# Reshaping a minibinder for a mycobacterial nucleotidyltransferase

Our target, a nucleotidyltransferase family protein from Mycobacteriales: MLPPCSDDEFGVLPASTQPHQATLAEIRQRFVQEAPVGRERRALIADVLEVHIALIRRLFSGVDIRIWLDGGFITHKRWKEPRDADLVVLVPGAELERADRDAAAPLWTMANVQAARGAADNGRVIVTPKLHTGLGLTDAYVAVADTPIQVENWRRRWSTVKGPDGHEVAGMAKGFVEVIG

Our starting design, a three-helix minibinder of 69 residues: GIDYEKLTDEELQKLNDEANEFFTDEVKREMVELLKEFAAQVESPKSIYKNLKQFMFSVAKRYMELKKQ

The site combines helices and loops. The target's Leu44, Val48, Val51, Leu55 and Leu59 form a hydrophobic stripe, bordered by charged Arg41, Asp47 and Arg58. Nearby lie its Pro106, Leu107 and a loop running through Leu131 to Leu137.

All the structures and outcomes we discuss are computed, not measured, and reflect an assessment of the predicted interface.

## Round 1

We begin in the binder's third helix, changing methionine 56 to phenylalanine. Predicted affinity is about the same. The ring rests against target Pro106 and His132, just as methionine does, so either hydrophobic shape seems acceptable. We keep methionine.

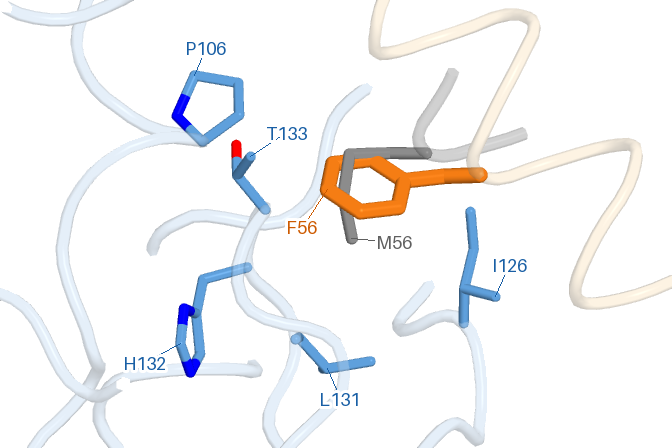
Methionine 56 to phenylalanine, with the old side chain gray, the new one orange, and target residues including Pro106 and His132 blue. Here and below, any dashes link polar atoms that lie close in one sampled model; the text goes by what most predictions agree on, which may be fewer bonds.

## Round 2

Next is leucine 15 to methionine, in the first helix, and the calculation has no real preference. Leucine touches target Val127, whereas methionine finds no lasting partner, suggesting that this contact contributes little. Leucine stays.

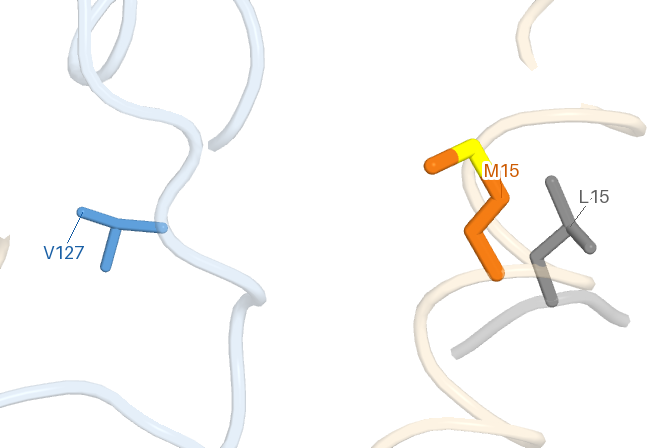
Leucine 15 to methionine, with target Val127.

## Round 3

Alanine 60 to valine, in the third helix, is disfavored by the calculation. Alanine only grazes target Ile126 and Thr128, and valine holds no contact. The binder shifts, losing the backbone hydrogen bond from its Leu7 to target Arg117. Perhaps the branched side chain is awkward to accommodate. The starting design remains the current lead.

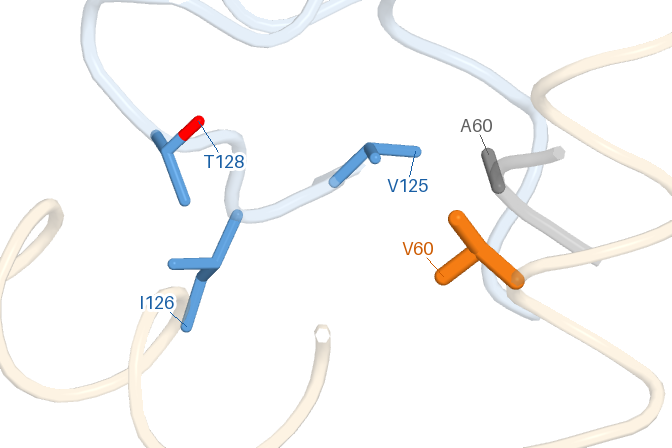
Alanine 60 to valine, with target Val125, Ile126 and Thr128.

## Round 4

In the same helix, we change leucine 52 to methionine, and predicted affinity is higher. Leucine contacts target Pro106, Leu107 and Thr133. Methionine retains Pro106 and trades the others for Leu55, on the hydrophobic stripe.

The neighbors adjust too. Although some packing is lost, binder Leu35 gains target Val48, binder Ile48 gains target Leu107, and binder Glu43 forms a backbone hydrogen bond to target Arg58. A longer, flexible side chain may let these surfaces settle together. This becomes the current lead.

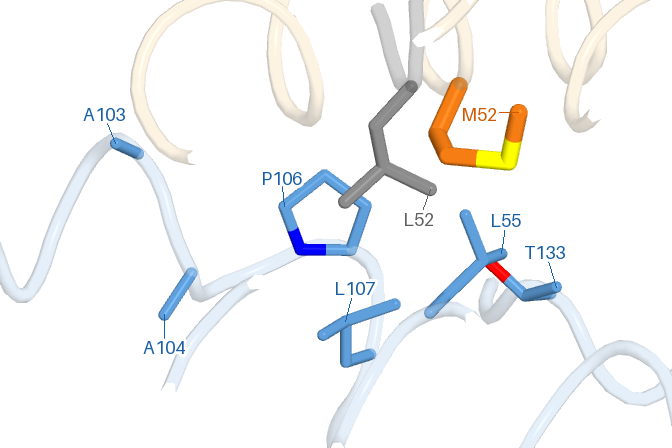
Leucine 52 to methionine, with target Leu55, Pro106, Leu107 and Thr133.

## Round 5

Now take lysine 28 to tyrosine, in the second helix. Predicted affinity hardly moves. Lysine hydrogen bonds to the backbone of target Leu135 and touches Leu137, but sits near the target's similarly charged Arg41. Tyrosine simply leans on Leu135, and binder Asp25 loses its salt bridge to that arginine. Relief from repulsion may offset the lost attractions. We keep lysine.

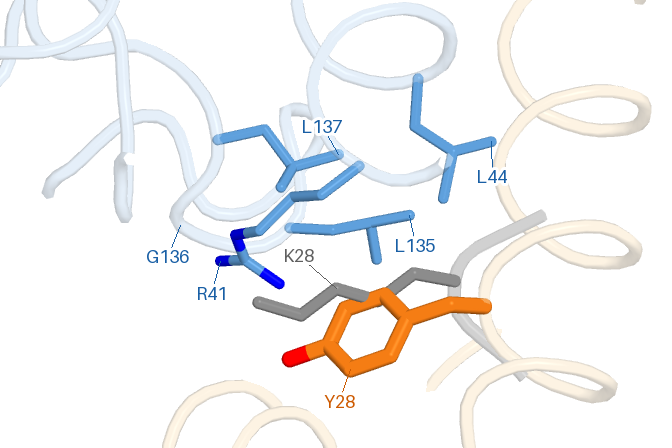
Lysine 28 to tyrosine, with target Arg41, Leu135 and Leu137.

## Round 6

Aspartate 9 to alanine, in the first helix, comes out level in the calculation. A salt bridge to target Arg117 disappears, and alanine offers no replacement. Salt bridges must compete with water, which may explain why this one seems dispensable. The current lead stands.

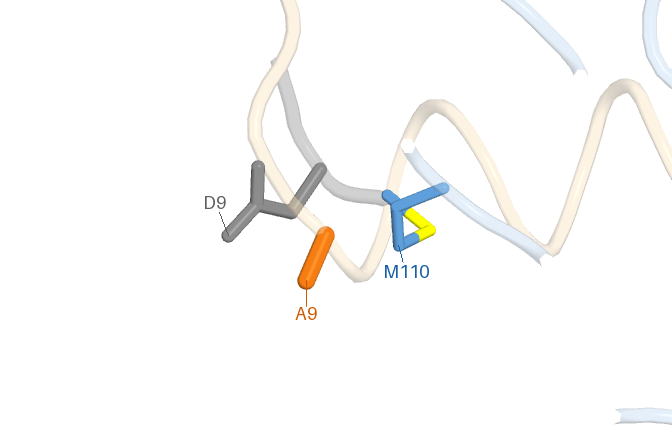
Aspartate 9 to alanine, with target Met110 and the old binder overlaid on the new pose.

## Round 7

Back in the second helix, we change leucine 35 to valine. Predicted affinity is far lower. Leucine nestles against target Val48 and Val51; with valine, the binder cannot be placed reliably at all. Valine is shorter and less comfortable in a helix, so lost reach or a destabilized helix could be responsible. Leucine stays.

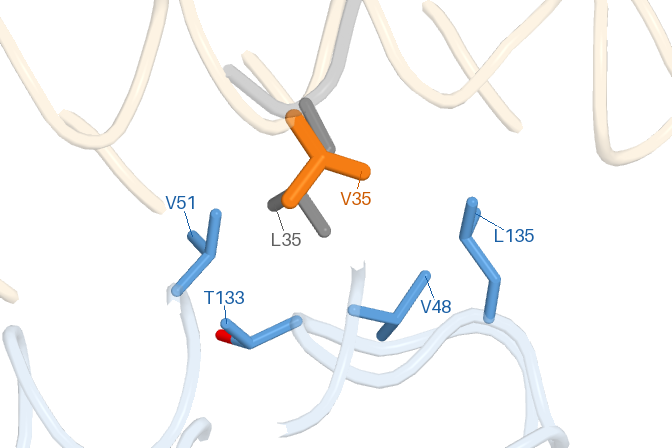
Leucine 35 to valine, with target Val48, Val51, Thr133 and Leu135.

## Round 8

Phenylalanine 55 to asparagine, in the third helix, is strongly disfavored by the calculation. The ring lies against target Leu135, while the small, polar asparagine has no stable partner. The binder moves, and its Leu35 loses target Val48. Hydrophobic bulk here probably supports the wider interface, and we retain phenylalanine.

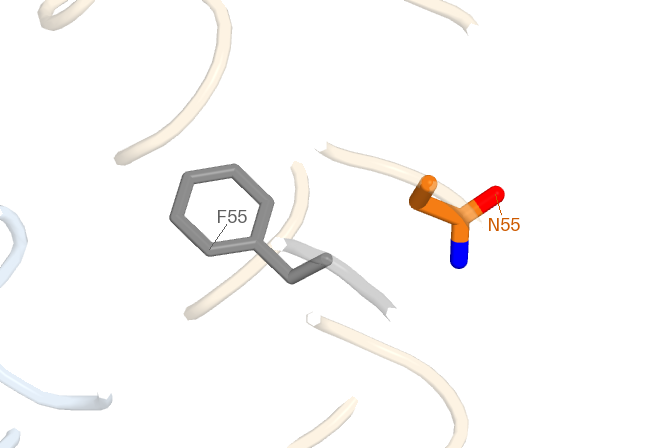
Phenylalanine 55 to asparagine, with the old binder overlaid on the new pose and no target residue near enough to draw.

## Round 9

Two positions along, we change phenylalanine 57 to lysine. Predicted affinity is far higher. Phenylalanine only brushes target Asp121, and although you might expect a new salt bridge, lysine makes no persistent target contact.

Instead, the binder repositions: its Gln13, Asn20 and Met56 gain contacts with target His132, Leu135 and Thr133, respectively. Replacing an underused hydrophobic ring with a readily hydrated side chain may encourage this arrangement, though the local contacts do not explain it. This is now the current lead, with Met52 carried along.

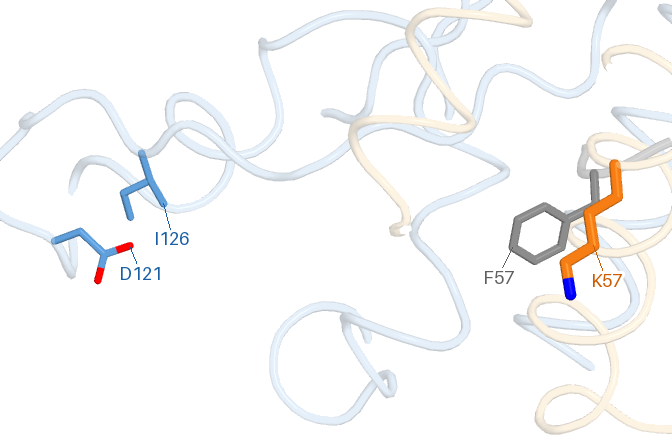
Phenylalanine 57 to lysine, with target Asp121 and Ile126.

## Round 10

Lysine 36 to tyrosine, in the second helix, leaves predicted affinity essentially unchanged. Lysine forms a salt bridge with target Asp47. Tyrosine hydrogen bonds to the same residue and also reaches target Val51, apparently an even trade. We keep lysine.

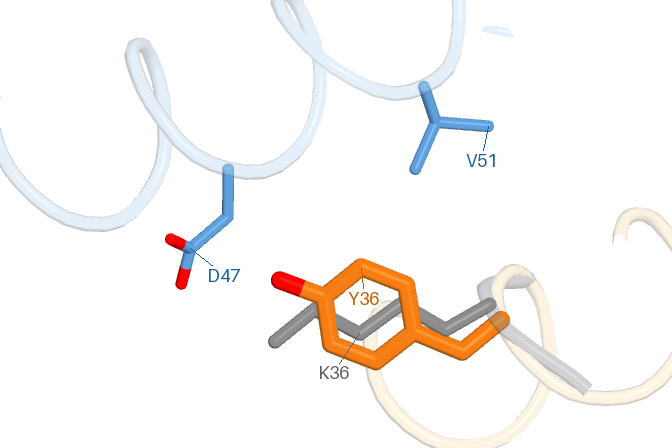
Lysine 36 to tyrosine, with target Asp47 and Val51.

## Round 11

We return to the first helix for aspartate 9 to tyrosine. The calculation is indifferent. In the current lead, aspartate no longer has a regular target partner, and tyrosine merely skims target Ala105, Pro106 and Leu131, probably too lightly to matter. The substitution is set aside.

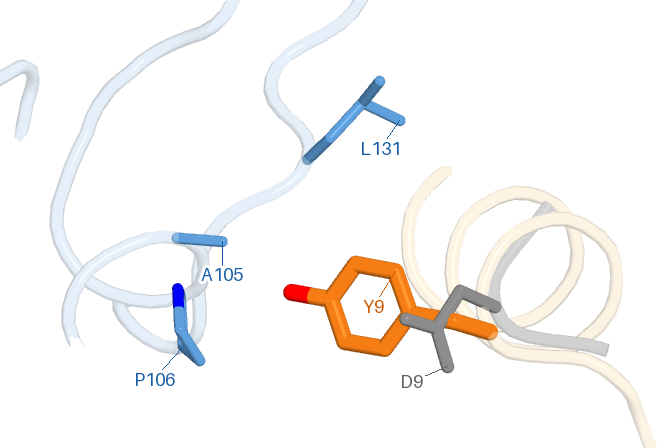
Aspartate 9 to tyrosine, with target Ala105, Pro106 and Leu131.

## Round 12

What about aspartate 9 to methionine? Again, predicted affinity holds steady. Methionine does settle against target Leu131, a contact aspartate lacks, so an added contact need not bring a gain. This position appears tolerant, and aspartate stays.

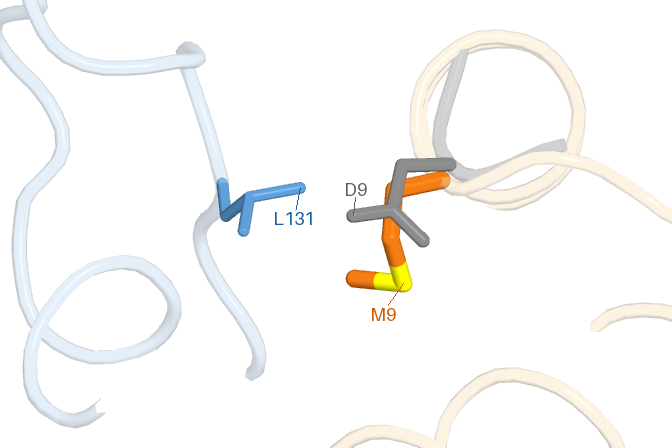
Aspartate 9 to methionine, with target Leu131.

## Round 13

With valine 59 to isoleucine, in the third helix, predicted affinity drops sharply. Valine scarcely reaches target Leu135, while isoleucine engages both Leu131 and Leu135. But the binder shifts: its Gln13 loses packing against target His132, and its Lys28 approaches the target's positive Arg41. The extra bulk may disturb the fit along the loop. We retain valine.

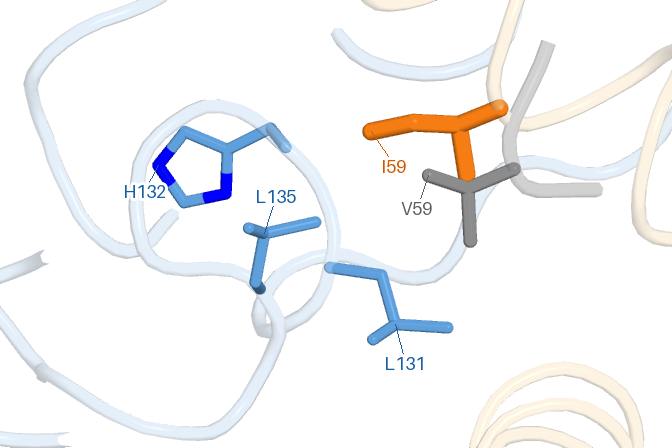
Valine 59 to isoleucine, with target Leu131, His132 and Leu135 and the old binder overlaid on the new pose.

## Round 14

Next comes lysine 36 to arginine, in the second helix, which the calculation heavily disfavors. Both form a salt bridge with target Asp47, so that contact cannot explain the difference. The binder moves, and despite new contacts elsewhere, its Gln13, Asn20 and Val32 lose their packing against target His132, Leu135 and Val48, respectively. Since tyrosine is tolerated here, the altered pose seems a likelier cause than size alone. Lysine stays.

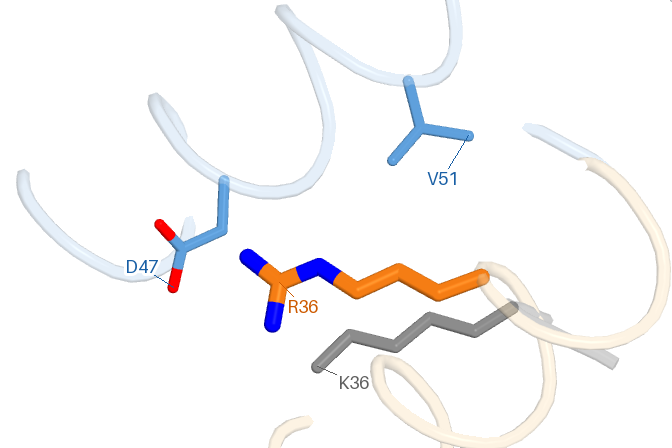
Lysine 36 to arginine, with target Asp47 and Val51 and the old binder overlaid on the new pose.

## Round 15

Glutamine 13 to tryptophan, in the first helix, is neither favored nor disfavored by the calculation. Both touch target Leu131 and His132. Tryptophan adds target Met110 but gives up glutamine's hydrogen bond to the His132 backbone, and these effects may cancel. We keep glutamine.

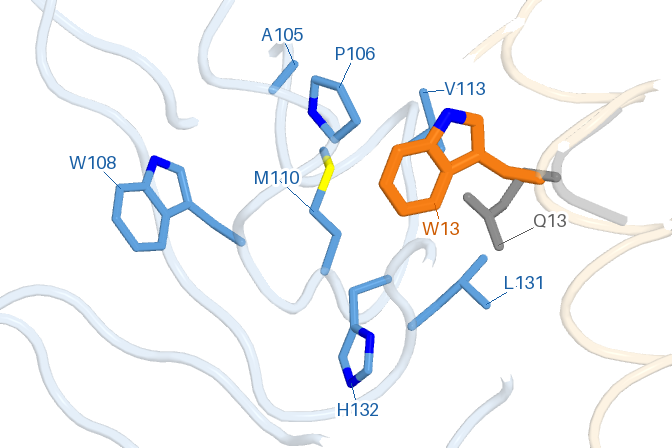
Glutamine 13 to tryptophan, with target Met110, Leu131 and His132.

## What this target wants

The best design carries leucine 52 to methionine and phenylalanine 57 to lysine. Its predicted affinity is far higher than the starting design's, and its interface is modelled with confidence.

Here is its sequence: GIDYEKLTDEELQKLNDEANEFFTDEVKREMVELLKEFAAQVESPKSIYKNMKQFMKSVAKRYMELKKQ

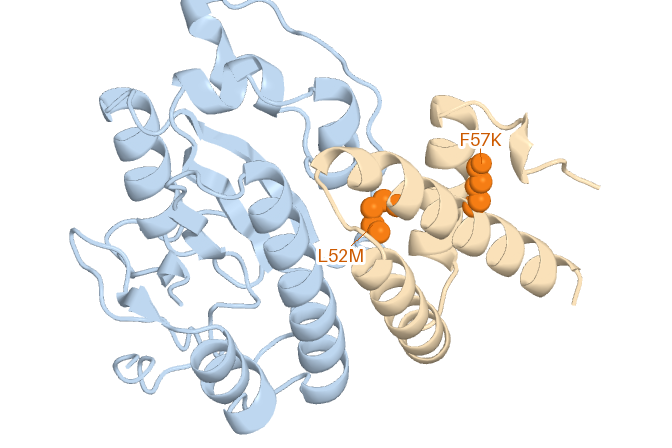
The final complex, with the target pale blue, the binder pale orange, and the substituted Met52 and Lys57 side chains as orange spheres.

The predictions favor a closely fitted hydrophobic face on the binder's second and third helices. That means leucine at 35 against target Val48 and Val51, flexible methionine at 52 between target Leu55 and Pro106, and a large hydrophobic side chain at 55 against target Leu135. At binder position 57, they prefer lysine to phenylalanine, even without a direct contact.

Around that face, binder Gln13 and Lys28 hydrogen bond to the target loop's backbone, and binder Lys36 pairs with target Asp47. Each accepts an aromatic replacement without predicted gain, while binder position 9 tolerates varied chemistry.

The predictions argue against valine at binder position 35, asparagine at 55, isoleucine at 59, arginine at 36 and, in the starting design, valine at 60. Several of these look conservative, yet each shifts or unsettles the modelled pose, so judge a substitution by what happens across the whole interface.